# A helical minibinder against a Pseudoclavibacter DUF222 protein

The starting design was a 63-residue minibinder that set three helices and a loop against a largely helical face of its target, a DUF222 domain-containing protein from an unclassified Pseudoclavibacter.

Target sequence, possibly one domain of the full protein: MDALLLNERKDEIRQLRAAELTRLADRTSTLDDLLERASTPEGEPLRRLRILQVLVTAGVANAVAVRAIRLAVDEVEESVDRPTTLTLAWLMDARSGARRLDALGDALTDREVAPGRGYPFAAPSRVRR

Starting binder: MEELRKLWEEFFYGSSLSIREQYEKIKKELEKYGLNISFEEYLEIIGKVESFEEFLKKVKELN

All structures and changes in binding came from computation, not from experiment.

In the binder's first helix, Phe12 lay against the target's Asn62 and Ala63, with Tyr13 also touching that alanine. In the second, Ile19 met the target's Ala25 and Arg20 formed a salt bridge with its Asp26. The third helix laid Phe39, Glu40, Leu43, Glu44 and Ile46 across a patch that included the target's Ala18, Leu21, Ala25, Gln53, Val56 and Thr57. In the following loop, Lys48 rested on the target's Arg50, and Glu50 reached its Arg70 and Thr84.

Every mutation was in the binder. Each variant was built on and compared with the template, meaning the best design up to that point.

## Phe12→Ile

Phe12→Ile was predicted to weaken binding. The phenylalanine had nestled against the target's Asn62 and Ala63 while hydrogen bonding to both, backbone to backbone. The variant could not be placed reliably on the target, so the cause is uncertain, but a shorter aliphatic side chain may have been a poor substitute for the broad ring.

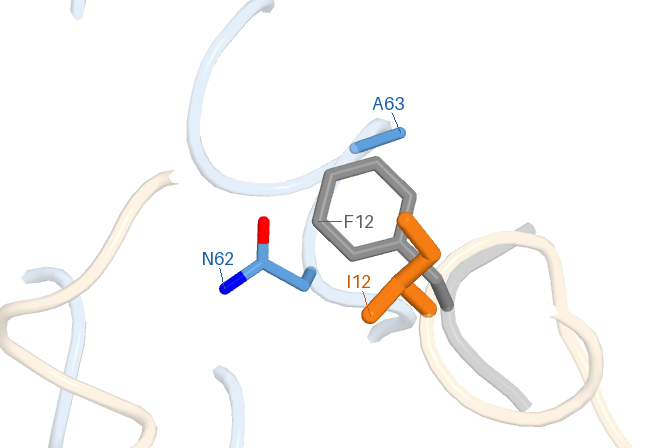
Phe12→Ile, with the old side chain in gray, the new one in orange and the target's Asn62 and Ala63 in blue. Throughout, dashed lines are the polar contacts of just the one model drawn; the description keeps to bonds found in a majority of the models.

## Ile46→Phe

The Ile46→Phe variant underperformed in silico. In the third helix, Ile46 had made a hydrophobic contact with the target's Val56 and a backbone hydrogen bond to its Asn62. No dependable complex emerged with phenylalanine. The ring kept the position nonpolar but was perhaps too bulky for it.

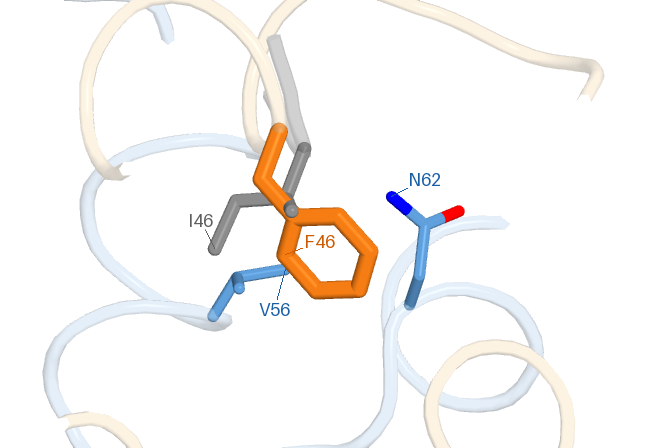
Ile46→Phe beside the target's Val56 and Asn62.

## Ser15→Glu + Ile19→His

Together, Ser15→Glu + Ile19→His were predicted to weaken binding greatly. Ser15 sat in a loop without lasting target contact, whereas Ile19 had covered the target's Ala25. A polar imidazole is a less natural partner for an alanine methyl group, but the variant's placement was uncertain and the new loop charge may also have mattered.

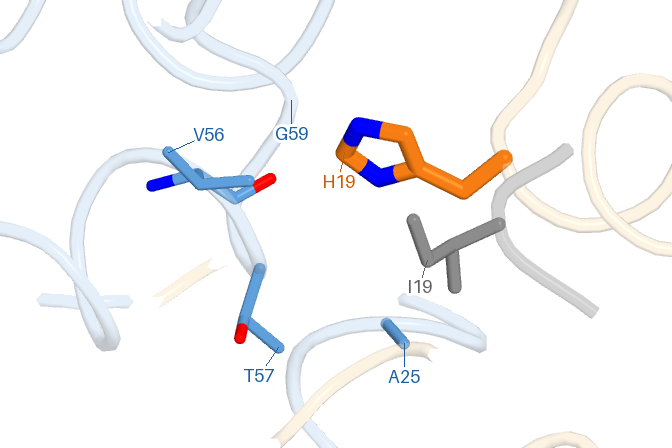
Ile19→His with the target's Ala25, Val56, Thr57 and Gly59.

## Ser15→Lys + Gly47→Gln

The Ser15→Lys + Gly47→Gln variant was predicted to bind far more weakly. Both sites were in loops, and only Gly47 had grazed the target, at Arg50, Leu52 and Gln53. Glycine allows close approaches and backbone angles that other residues resist, so glutamine may have crowded or strained this turn. With two mutations and no trustworthy model, the loss could not be assigned to either.

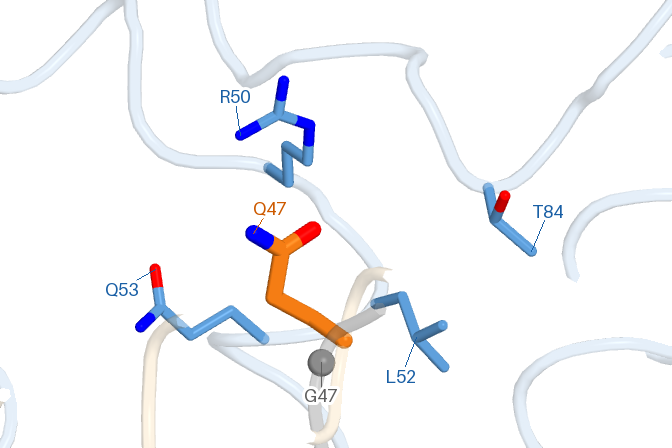
Gly47→Gln near the target's Arg50, Leu52, Gln53 and Thr84.

## Val49→Phe

Val49→Phe left predicted binding about the same. This loop valine had only brushed the target's Leu52 and Asn62, and phenylalanine found no lasting partner. Elsewhere, the binder's Leu43 gained contact with the target's Thr22 and Ala25, and binder Glu44 gained a backbone hydrogen bond to target Gln53. In exchange, the binder lost Phe12's packing against target Ala63, Ile46's hydrogen bond to target Asn62 and Glu50's salt bridge with target Arg70. These shifts may have cancelled out, and valine stayed.

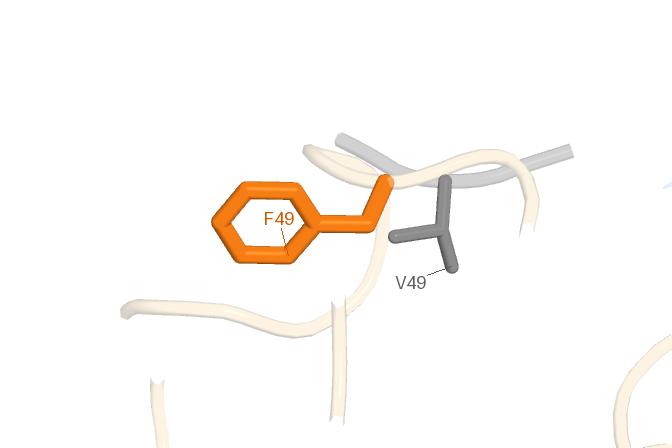
Val49→Phe, with no target residue close enough to be drawn.

## Ile19→Lys + Ile46→Phe

Ile19→Lys + Ile46→Phe underperformed the template in silico. The two isoleucines had contacted the target's Ala25 and Val56, respectively, and the variant had no well-defined position on the target. Phe46 had already been unfavorable alone, so the lysine's share was unknown, although a charge seems ill suited to covering alanine.

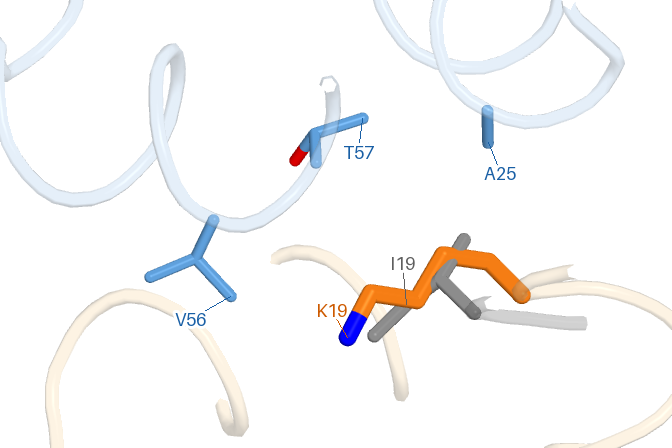
Ile19→Lys with the target's Ala25, Val56 and Thr57.

## Glu50→Asp

Glu50→Asp made no appreciable difference to predicted binding and was not kept. The binder's glutamate had formed a salt bridge with the target's Arg70 and had both touched and hydrogen bonded to its Thr84. Aspartate, one methylene shorter, held none of these contacts, which suggests that they brought little net benefit.

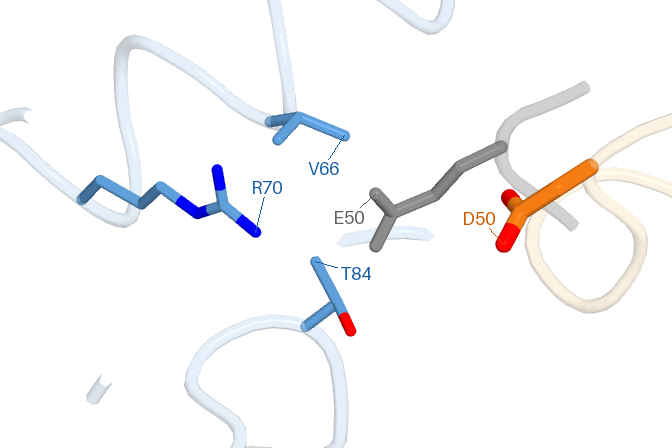
Glu50→Asp with the target's Val66, Arg70 and Thr84.

## Gly47→Asn

With Gly47→Asn, the design was predicted to bind more weakly. Glycine had skimmed the target's Arg50, Leu52 and Gln53, and the asparagine variant gave no convincing bound arrangement. This single mutation supported the idea that the turn needs glycine's small size or backbone freedom.

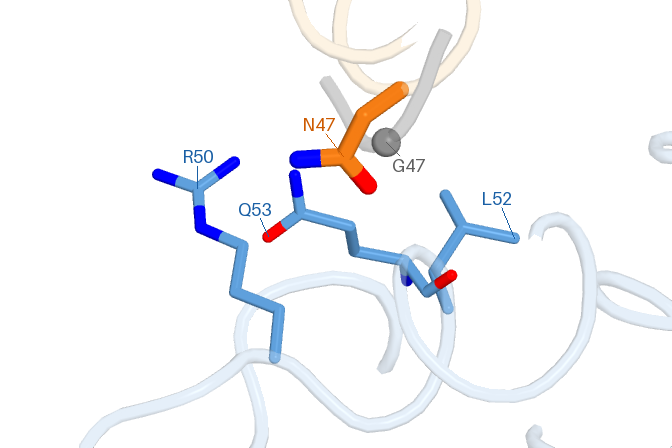
Gly47→Asn near the target's Arg50, Leu52 and Gln53.

## Lys48→Met

Lys48→Met was predicted to strengthen binding, and this variant became the template. The loop lysine had lain against the target's Arg50, bringing two positive charges together. Methionine touched that arginine only lightly, so added contact did not explain the gain. More plausibly, it relieved repulsion while preserving a long, flexible side chain.

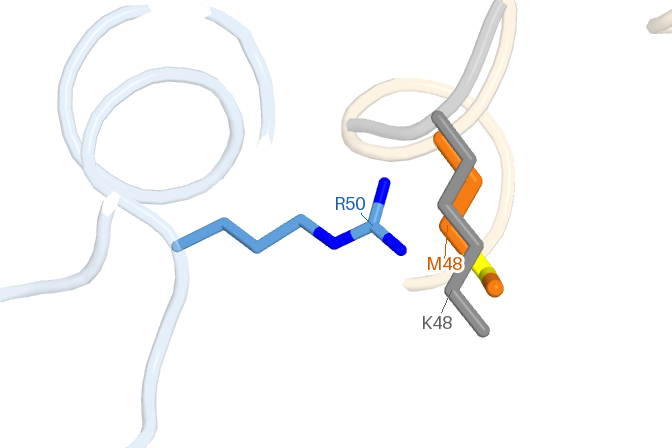
Lys48→Met beside the target's Arg50.

## Phe12→Leu

On the Met48 template, Phe12→Leu underperformed in silico. Leucine kept the backbone hydrogen bonds with the target's Asn62 and Ala63 but packed against only the asparagine. The binder's Leu43 also lost contact with the target's Leu21. Backbone pairing alone was apparently not enough, and the ring may have helped seat the wider interface.

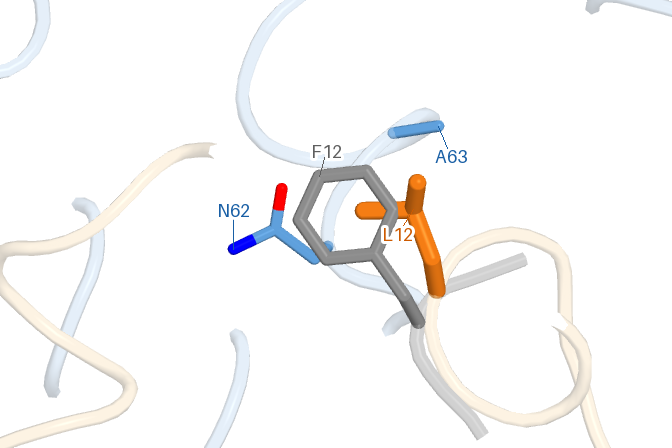
Phe12→Leu beside the target's Asn62 and Ala63.

## Arg20→Gln + Met48→Glu

Weaker binding was predicted for Arg20→Gln + Met48→Glu. Arg20 had leaned on the target's Asp26 in a salt bridge, and glutamine replaced this with hydrogen bonds to that aspartate and the backbone of the target's Ala25. Glu48 settled against the target's Arg50, a seemingly favorable charge match. Losing the salt bridge may have outweighed the new contacts, but neither mutation was tested alone.

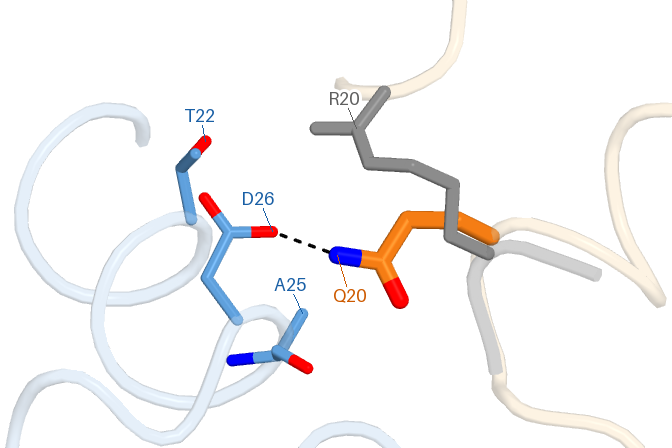
Arg20→Gln with the target's Thr22, Ala25 and Asp26.

## Glu44→Leu

Glu44→Leu performed on a par with the template in silico and was not adopted here. In this template, the third-helix glutamate made only glancing contact with the target's Arg14 and Gln53. Leucine lay against the target's Arg14 and Ala18 and formed a backbone hydrogen bond to its Gln53. The binder's Leu43 and Met48 also gained contact with the target's Thr22 and Arg50, respectively. The fuller packing did not explain the neutral result.

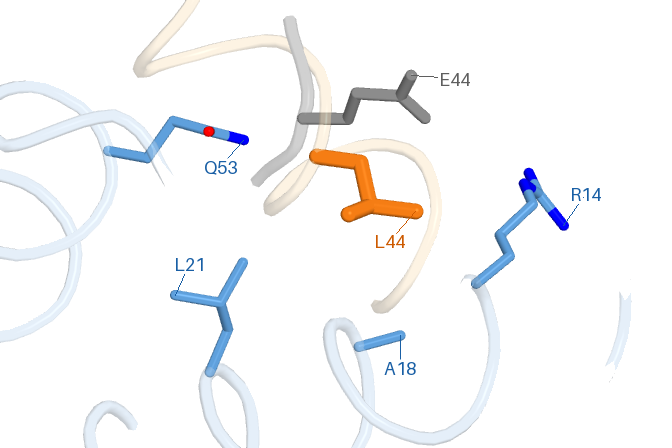
Glu44→Leu with the target's Arg14, Ala18, Leu21 and Gln53.

## Glu50→Asp on the Met48 template

Glu50→Asp again left predicted binding essentially unchanged, and the template was retained. Aspartate gave up the salt bridge with the target's Arg70 and the hydrogen bond to its Thr84. Such polar contacts compete with water, which may be why losing them cost so little.

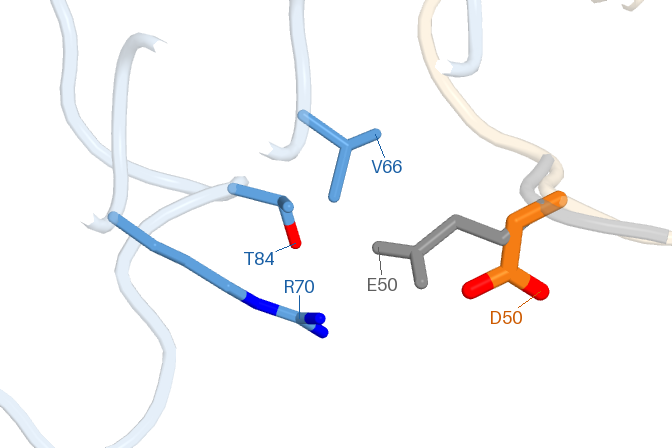
Glu50→Asp near the target's Val66, Arg70 and Thr84.

## Phe12→Thr + Ile19→Met

The pair Phe12→Thr + Ile19→Met was predicted to weaken binding. It removed the ring beside the target's Asn62 and Ala63 and put a more flexible side chain at the position facing its Ala25. The complex could not be modelled with confidence. The result fitted the other replacements of Phe12, although methionine may have contributed.

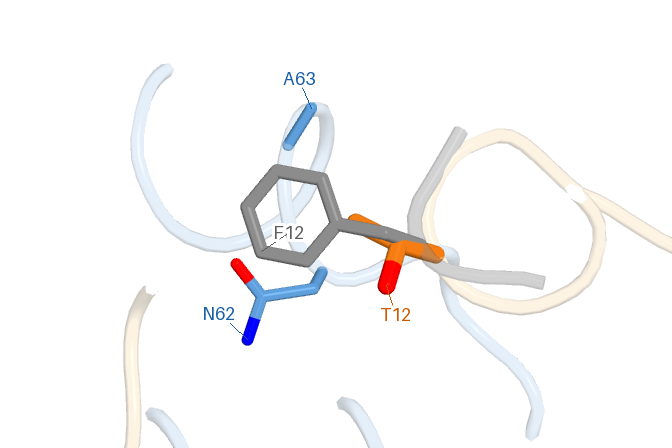
Phe12→Thr beside the target's Asn62 and Ala63.

## Leu43→Gln

Leu43→Gln underperformed by a wide margin in silico. From the third helix, leucine had spanned the target's Leu21 and Thr57, with a backbone hydrogen bond to its Gln53. The variant's binding mode was unresolved. Glutamine is similar in size, so the likely problem was putting a polar amide into the hydrophobic center of the interface.

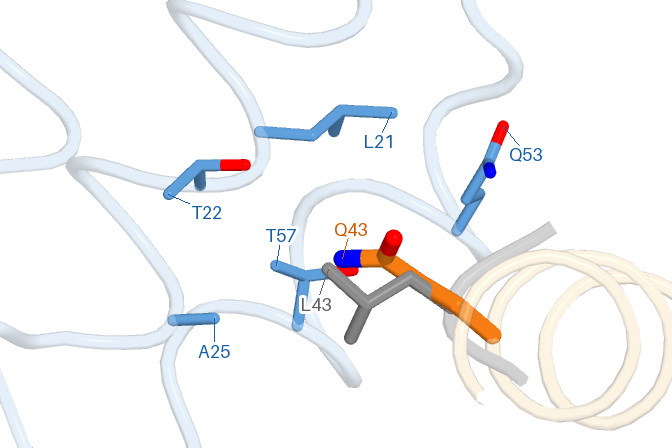
Leu43→Gln with the target's Leu21, Thr22, Ala25, Gln53 and Thr57.

## Glu50→Leu

The Glu50→Leu variant was predicted to bind more tightly and became the template, now carrying Met48 and Leu50. Leucine traded the salt bridge with the target's Arg70 and the hydrogen bond to its Thr84 for packing against that threonine. Since shedding the polar contacts had been neutral with aspartate, the gain probably came from offering this spot an uncharged, nonpolar side chain.

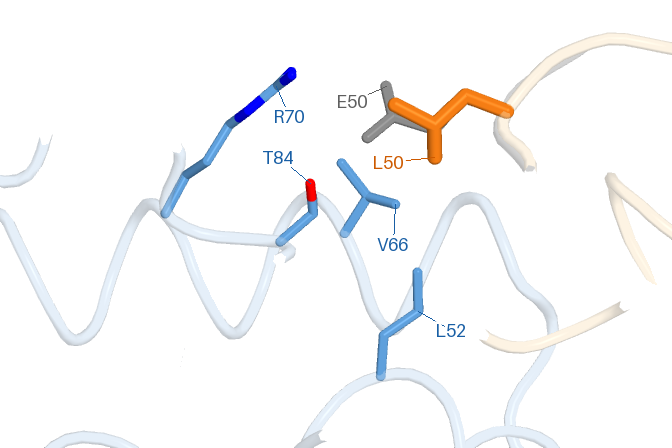
Glu50→Leu with the target's Leu52, Val66, Arg70 and Thr84.

## Glu44→Leu + Ile46→Val

Glu44→Leu + Ile46→Val outperformed the template in silico, and both mutations were carried forward. Glu44 had formed a salt bridge with the target's Arg14 in that template. Leucine instead packed against the target's Arg14, Arg17 and Ala18, perhaps using the arginines' aliphatic stems, and made a backbone hydrogen bond to its Gln53. The smaller Val46 preserved the contact with the target's Val56 and the backbone hydrogen bond to its Asn62.

Nearby, the binder's Leu43 gained contact with target Thr22 but lost its hydrogen bond to target Gln53, while binder Met48 settled against target Arg50 and Gln53. Leu44 had been neutral on the previous template and Val46 was never tried alone, so neither could take sole credit. Trimming position 46 may have let the helix sit more snugly.

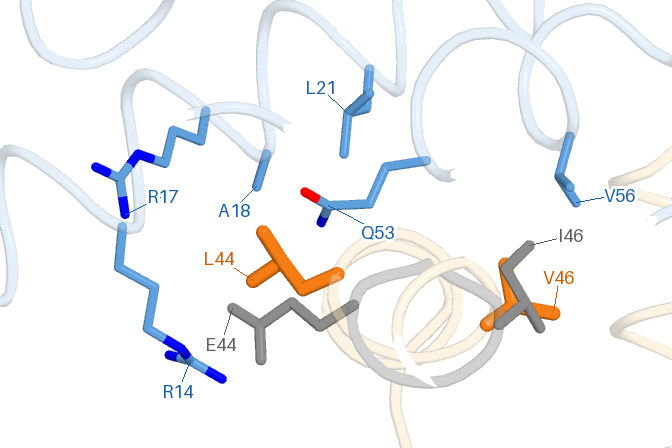
Glu44→Leu + Ile46→Val with the target's Arg14, Arg17, Ala18, Leu21, Gln53 and Val56.

## Ser38→Thr

Predicted binding stayed about level with Ser38→Thr, which was not kept. Neither residue held a contact with the target from this loop, so the extra methyl group presumably had nothing to engage.

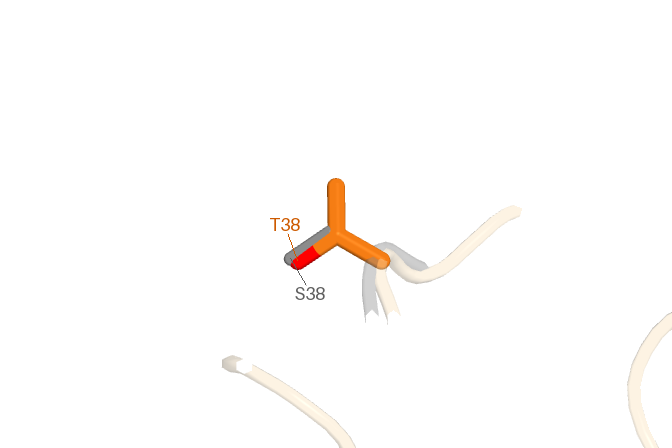
Ser38→Thr, with no target residue near enough to show.

## Lys48→Met + Glu50→Leu + Glu44→Leu + Ile46→Val

The best design combined these four mutations. It was predicted to bind far more tightly than the starting design, and its interface was modelled with confidence.

Final binder: MEELRKLWEEFFYGSSLSIREQYEKIKKELEKYGLNISFEEYLLIVGMVLSFEEFLKKVKELN

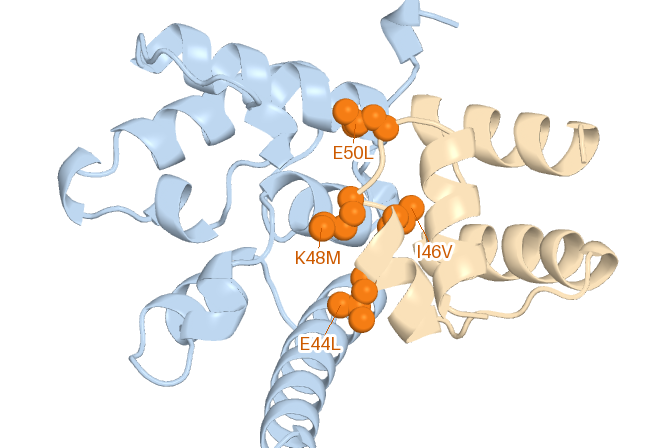
The final complex, with the target in pale blue, the binder in pale orange and the side chains that differ from the start as orange spheres.

The predictions favored a binder built around a nonpolar third helix. Leu43 covered the target's Leu21, Thr22 and Thr57, and a compact aliphatic residue at 46 met its Val56, with valine doing well alongside Leu44 against the target's Arg14, Arg17 and Ala18. On the flanks, they favored phenylalanine at 12 beside the target's Asn62 and Ala63. Ile19 on the target's Ala25 and Arg20 on its Asp26 also seemed worth keeping, though both were changed only in double mutants. The binder's Tyr13, Phe39 and Glu40 made contacts but went untested.

In the binder's loop, the predictions favored glycine at 47, methionine over lysine at 48 beside the target's Arg50, and leucine over an acid at 50 beside its Thr84. They argued against a polar side chain at binder position 43, an aromatic ring at 46, an amide side chain at 47 and a smaller residue in place of Phe12.